# Reading a minibinder's interface with a PepSY-like protein

Let's begin with the surface the binder covers. It is mostly a sheet of β-strands, with aromatic and aliphatic side chains set among charged ones. It belongs to our target, a beta-lactamase-inhibitor-like PepSY-like domain-containing protein from a Chitinophagaceae bacterium.

The target: MKTRILALSLLLTVAFTSTFANNEIGVSQKVVNSFKSEFAQAVDVKWENTKDFAKATFRLNDQVMFAYYSEAGELVAVTRNLIAAQLPINLQSSMKKNLKESWISDLFEVSSGDETSYYVTLESADHTVVLKSTGAQGWTTFKKEKKSTL

The starting binder: QSLLSRYRQSRRQRLYAYGIIFYLIYRLKLREALGAEEAEELEDEELQEFYEENWEEVEAEVDAEDRRAAAEQ

Structure prediction before any mutation:
Amino acid sequence: MKTRILALSLLLTVAFTSTFANNEIGVSQKVVNSFKSEFAQAVDVKWENTKDFAKATFRLNDQVMFAYYSEAGELVAVTRNLIAAQLPINLQSSMKKNLKESWISDLFEVSSGDETSYYVTLESADHTVVLKSTGAQGWTTFKKEKKSTL
Amino acid sequence: QSLLSRYRQSRRQRLYAYGIIFYLIYRLKLREALGAEEAEELEDEELQEFYEENWEEVEAEVDAEDRRAAAEQ
């Protein structure tokens, strides 16, 4: 319940103490080995590490991807930037209404376990809206921010 | 072509992506503590609440990343 969320928030708070980073410091061999096993064809790999996760930025089949690992070495998620044409067809169709007065400023995919989710940021003259979808159910509003009306 | 320019995520994308990653790590810890069935029941409302409670930490990580990138120039 709410207490469980609060406990994890405390863990995240502790995790954000930063130091001057070195790309090799803090990235465990377990994480690197897991990455190489999963993404054997990856090139141009760059690692960044925090207390809570390690991030690999890499290219696979000429597509830039981001893989995130827990401190225990488990692959948490893989993300990649998309263009609209790469979305499932039903999501392209259901987004058409939003594109009459808005344009896409960001679009990315999150793959975690067996689930894939999509996040699109739409800009209009007076709002920024982030929509989320898991594919089959169309788009739902994830966040909406009003722009200045001056 | 610079390898760094091909690997950029916008600041807005990183703000949302890192919040999602922190949430997914939280979910992994929930499954370890509670079992998968009980943790599954909390998904939708929990993500929004998680974002509200952790936005500052997400923003701090993005800012730290930007400072590291600037120092590498």

This 73-residue binder has three helices, and the second lies across the sheet. Every mutation is in the binder, and each mutant is compared with the baseline, the best design so far. All the structures and binding outcomes here are computed predictions, not measurements.

## 1. L47V and N54A

We start in helix 3, where L47 rests on the target's F142 and N54 has no lasting contact. Bearing both substitutions, the binder is predicted to bind with about the same strength. The shorter valine no longer holds F142, and A54 stays unengaged, so that leucine contact seems dispensable here. We keep the starting design.

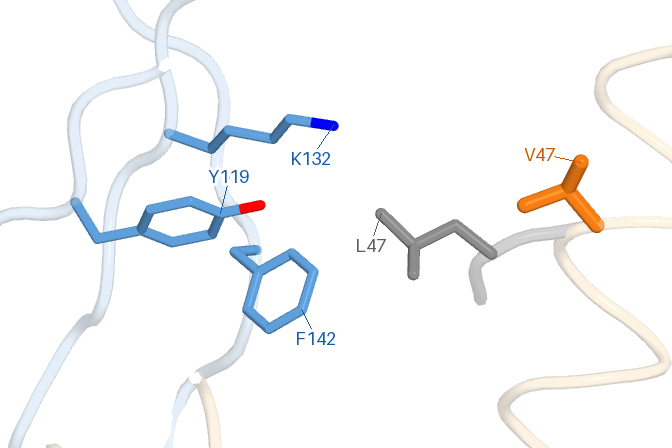
L47V near the target's Y119, K132 and F142, with the old side chain gray, the new one orange and target residues blue. Only one of the repeated predictions is pictured each time, with dashes for its possible hydrogen bonds; some don't hold up in repeat predictions, and the text doesn't count them.

## 2. K29R

K29, in helix 2, only grazes the target's E71. With arginine there, we see no real change in predicted binding. R29 forms a salt bridge with the target's D52, while the binder's Y7 loses a hydrogen bond to the target's D44. The lysine stays.

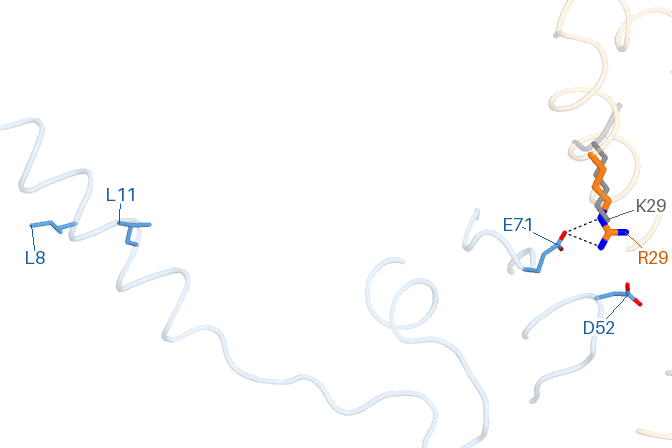
K29R with the target's L8, L11, D52 and E71.

## 3. E49F

E49, in helix 3, has no persistent contact with the target. When it becomes phenylalanine, predicted binding stays put. The ring finds L8 in the target's hydrophobic N-terminal stretch, but the pose shifts, and the binder's Y51 leaves the target's F142. Gains and losses may cancel, and the baseline stands.

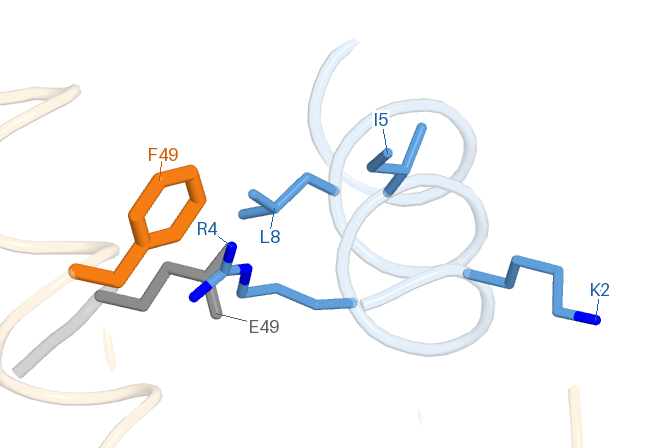
E49F beside the target's K2, R4, I5 and L8.

## 4. L47D and E49Y

Now take those two helix 3 positions together: L47, on the target's F142, and the unengaged E49. Against the baseline, this mutant is predicted to be weaker. It adopts a different pose, with Y49 on the target's L8 and D47 close to the target's E48, a like charge. Aspartate suits an aromatic neighbor poorly and may be responsible, but neither mutation is tested alone. We drop both.

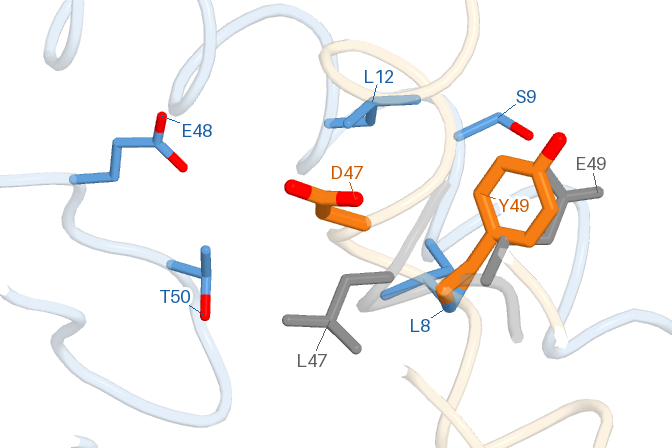
L47D and E49Y with the target's L8, L12, E48 and T50, the old binder overlaid on the new pose.

## 5. I21V

I21, in the middle of helix 2, sits against the target's F53 and Y68. In silico, the valine mutant's affinity is on par with the baseline's. V21 still reaches both rings, which probably explains why losing one carbon matters so little. We retain isoleucine.

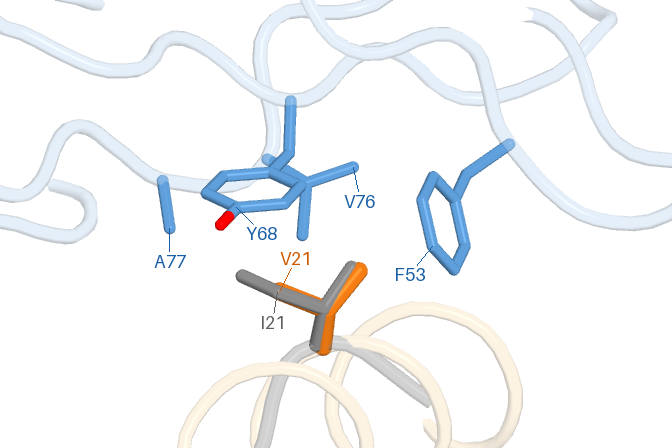
I21V among the target's F53, Y68, V76 and A77.

## 6. A17L

One turn earlier, A17 just brushes the target's Y68 and F108. What leucine does to predicted binding is improve it. L17 packs against both rings and the target's T79, so it likely fills a hydrophobic space that alanine leaves open. The gain comes even though the binder's Y7 loses its hydrogen bond to the target's D44. A17L joins the baseline.

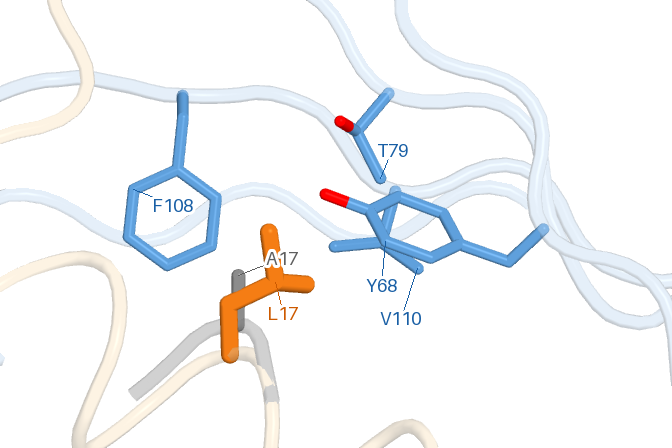
A17L with the target's Y68, T79, F108 and V110.

## 7. R6Y and Q9M

R6, in helix 1, skims the target's D62, V64 and N81. Q9, in the following loop, hydrogen-bonds to the target's K55 and Y68 and leans on F66. With both replaced, the binder is expected to hold on about as strongly.

Y6 finds no stable partner, and M9 keeps only F66. Other contacts rearrange, with the binder's S10 replacing its Q13 as a hydrogen-bond partner of the target's D106, which may help compensate. Neither mutation is kept.

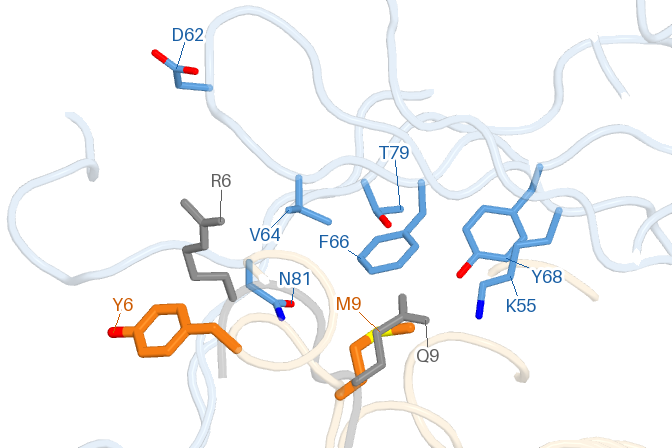
Q9M and R6Y with the target's K55, D62, V64, F66, Y68 and N81.

## 8. K29R

In the present baseline, K29 forms a salt bridge with the target's E71. Arginine brings no change in computed binding. It preserves the bridge, as another positive side chain can, and also touches the target's L12. The baseline holds.

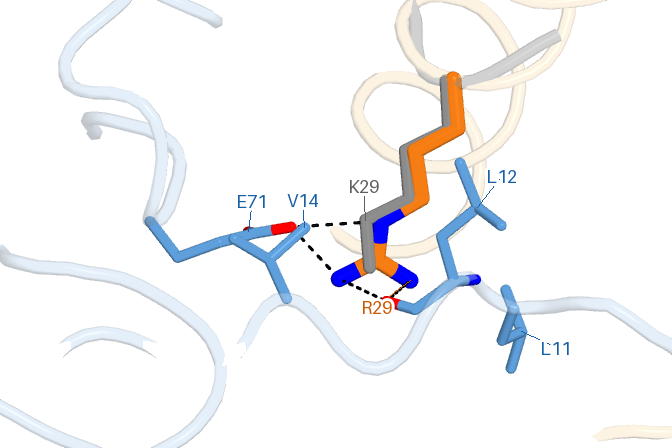
K29R near the target's L11, L12, V14 and E71, the old binder overlaid on the new pose.

## 9. Y7L and Y16L

Here are two tyrosines: Y7, in helix 1, on the target's V64, and Y16, in helix 2, on its V130 and K143. With leucine at both, predicted binding stays level. L7 moves to the target's T57, while L16 nestles among its F108, Y119, V130 and F142. Nonpolar packing apparently substitutes for the rings without surpassing them, so the tyrosines remain.

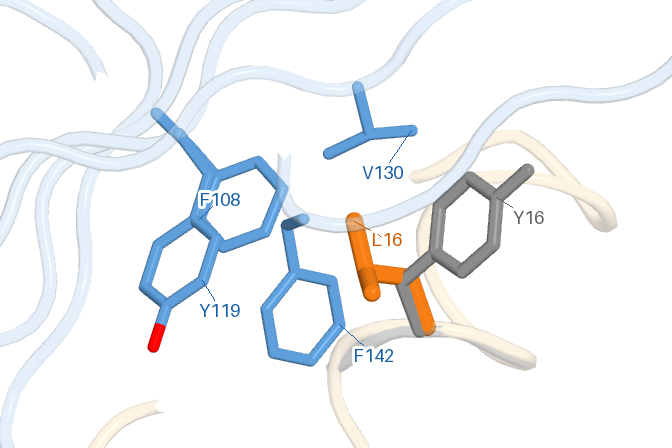
Y16L with the target's F108, Y119, V130 and F142, the old binder overlaid on the new pose.

## 10. Y7D

Again we replace Y7, which lies on the target's V64. Set against the baseline, the aspartate mutant is predicted to be equivalent. Even this short, charged side chain touches V64, suggesting that the position asks for little. We leave it as tyrosine.

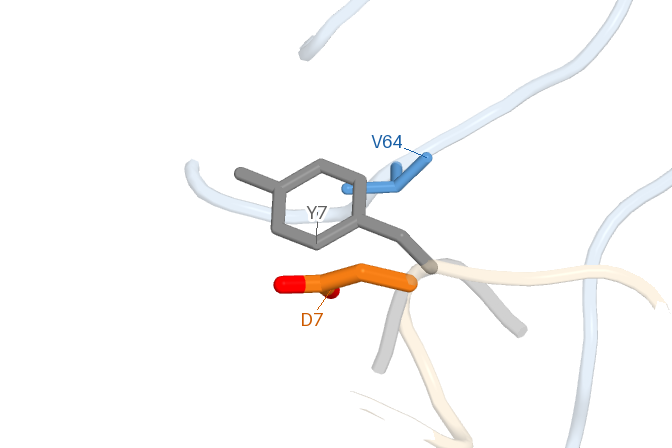
Y7D beside the target's V64, the old binder overlaid on the new pose.

## 11. I25L and L28M

Farther along helix 2, I25 meets the target's V76 and L28 meets its E74. The double mutant's modelled affinity matches the baseline's. L25 adds the target's D52, F53 and S70, and M28 adds V76. Notice that broader contact need not help, perhaps because these additions lie toward the polar rim. We pass over both.

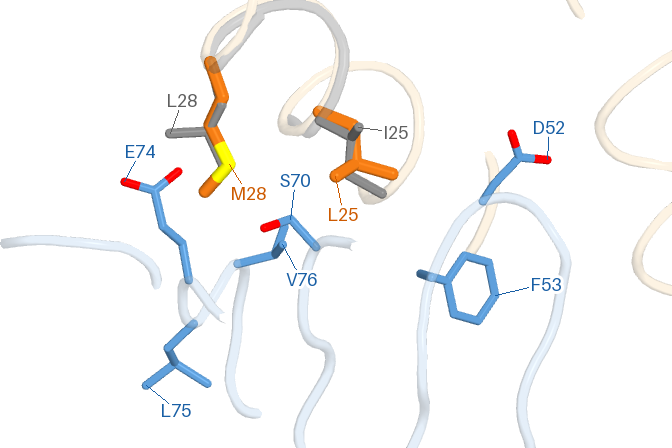
I25L and L28M with the target's D52, F53, S70, E74 and V76.

## 12. Q9Y and I21Y

Q9 hydrogen-bonds to the target's K55 and Y68 and touches F66, while I21 packs against its F53, Y68 and V76. What the two tyrosines do to predicted binding is reduce it sharply.

No reliable pose emerges, so we have no new contacts to inspect. Methionine at 9 and valine at 21 were tolerated, which suggests that a bulky, rigid ring crowds one site or both. We cannot say which, and we discard the pair.

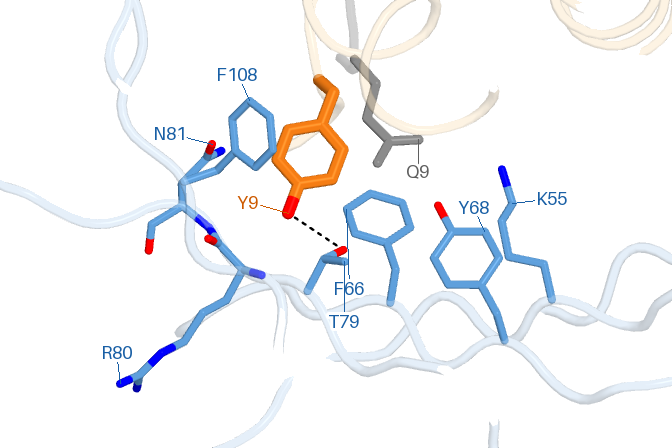
Q9Y with the target's K55, F66, Y68, T79 and N81.

## 13. Y51M and A64E

Back in helix 3, Y51 now makes only glancing contact with the target's K143, and A64 has no regular partner. Bearing these substitutions, the binder is predicted to bind much more strongly.

M51 settles on the target's F142, and a flexible, nonpolar methionine plausibly fits that ring well. E64 makes no sustained contact, though it could affect the helix or the overall charge. Since the mutations arrive together, neither gets the credit alone. Both enter the baseline.

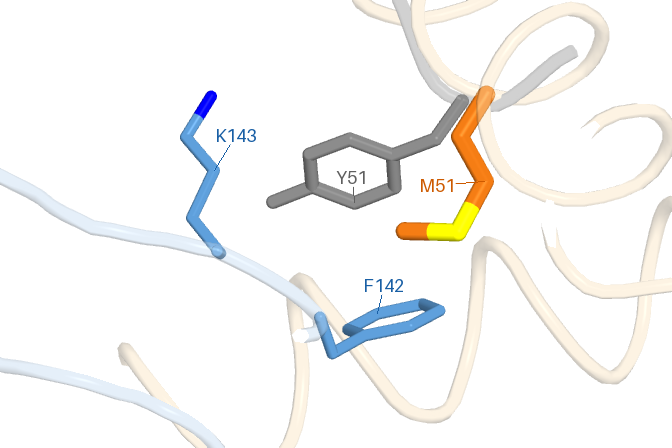
Y51M next to the target's F142 and K143.

## 14. K29R and A60E

In this baseline, neither K29 nor helix 3's A60 steadily engages the target. Mutating both leaves predicted binding unchanged. R29 bridges to the target's E71, E60 stays free, and the binder's S5 loses its backbone hydrogen bond to the target's N81. We carry neither forward.

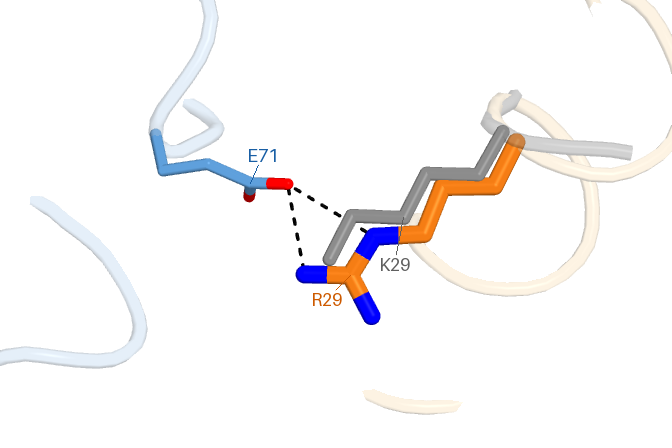
K29R with the target's E71.

## 15. K29R

Now the unengaged K29 changes on its own. Computed binding again stays where it was. The bridge to the target's E71 forms, while the binder's Q1 and S5 lose their contacts with the target's I83 and N81. A bridge at this edge probably gains little over contact with water, and we keep lysine.

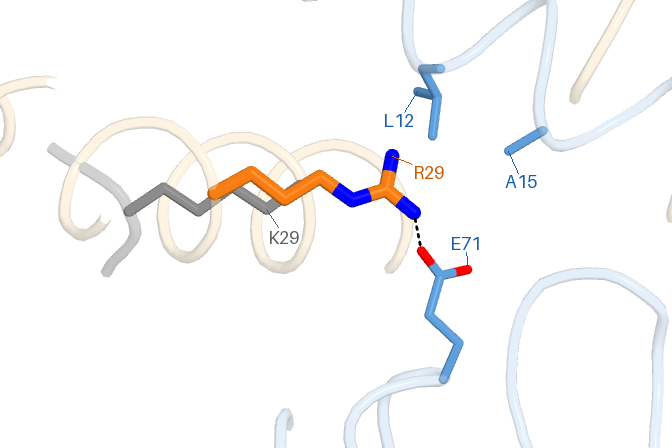
K29R near the target's L12, A15 and E71.

## 16. E32R

E32, in helix 2, sits near a like charge, the target's E74. Reversing the charge gives a mutant predicted to be equivalent to the baseline. R32 does turn the repulsion into a salt bridge, but solvent may screen both interactions. The glutamate stays.

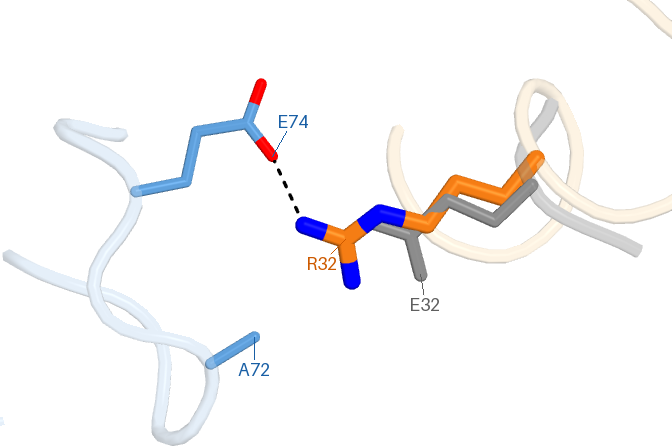
E32R with the target's A72 and E74.

## 17. E72D

E72, at the end of helix 3, has no enduring contact in this baseline. In silico, the aspartate mutant's affinity is comparable. D72 is also unattached, as we might expect of a shorter acid at the binder's tip. The baseline is unchanged.

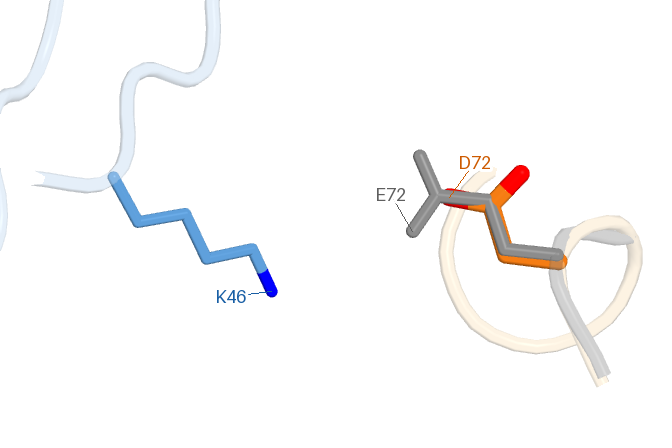
E72D near the target's K46.

## 18. S5D and A60E

S5, in helix 1, hydrogen-bonds through its backbone to the target's N81, while A60 has no steady partner. What this pair does to predicted binding is essentially nothing. D5 keeps the bond, presumably because it needs no particular side chain, and E60 stays free. Neither is adopted.

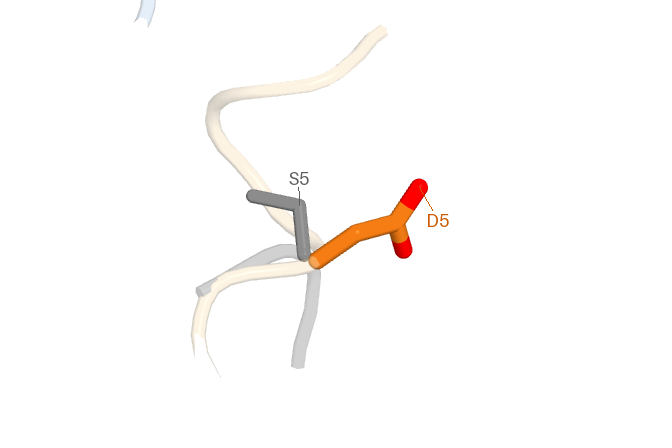
S5D, with no target residue close enough to be drawn.

## The best design and what this target wants

The best design is mutant 13, carrying A17L, Y51M and A64E. It has a confidently modelled interface and is predicted to bind far better than the starting binder.

Its sequence: QSLLSRYRQSRRQRLYLYGIIFYLIYRLKLREALGAEEAEELEDEELQEFMEENWEEVEAEVDEEDRRAAAEQ

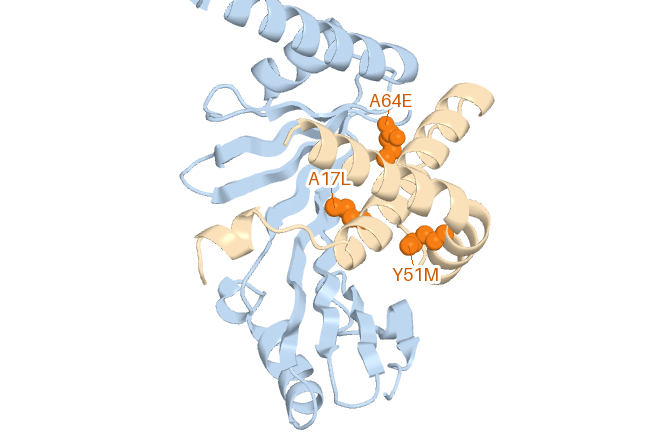
The whole final complex, with the target pale blue, the binder pale orange and the side chains that differ from the start as orange spheres.

So what do the predictions favor? First, they favor nonpolar packing along helix 2. Leucine at binder position 17, against the target's Y68 and T79, is the only isolated gain. Isoleucine or valine suits position 21, on the target's F53 and Y68, with the binder's Y18, F22, L24 and I25 completing the patch around F53 and V76. On helix 3, they favor methionine at 51, against the target's F142, together with glutamate at 64.

The binder's Q9 and Q13 supply hydrogen bonds, and its R12 pairs with the target's E123, although Q9's bonds appear replaceable and the other two residues were never mutated. Position 7 is permissive, and new salt bridges from 29 or 32 bring no predicted benefit.

The predictions argue against tyrosines at both 9 and 21, and against aspartate at 47 combined with tyrosine at 49. Overall, they favor well-fitted hydrophobic side chains against this target's aromatic rings, without crowding them.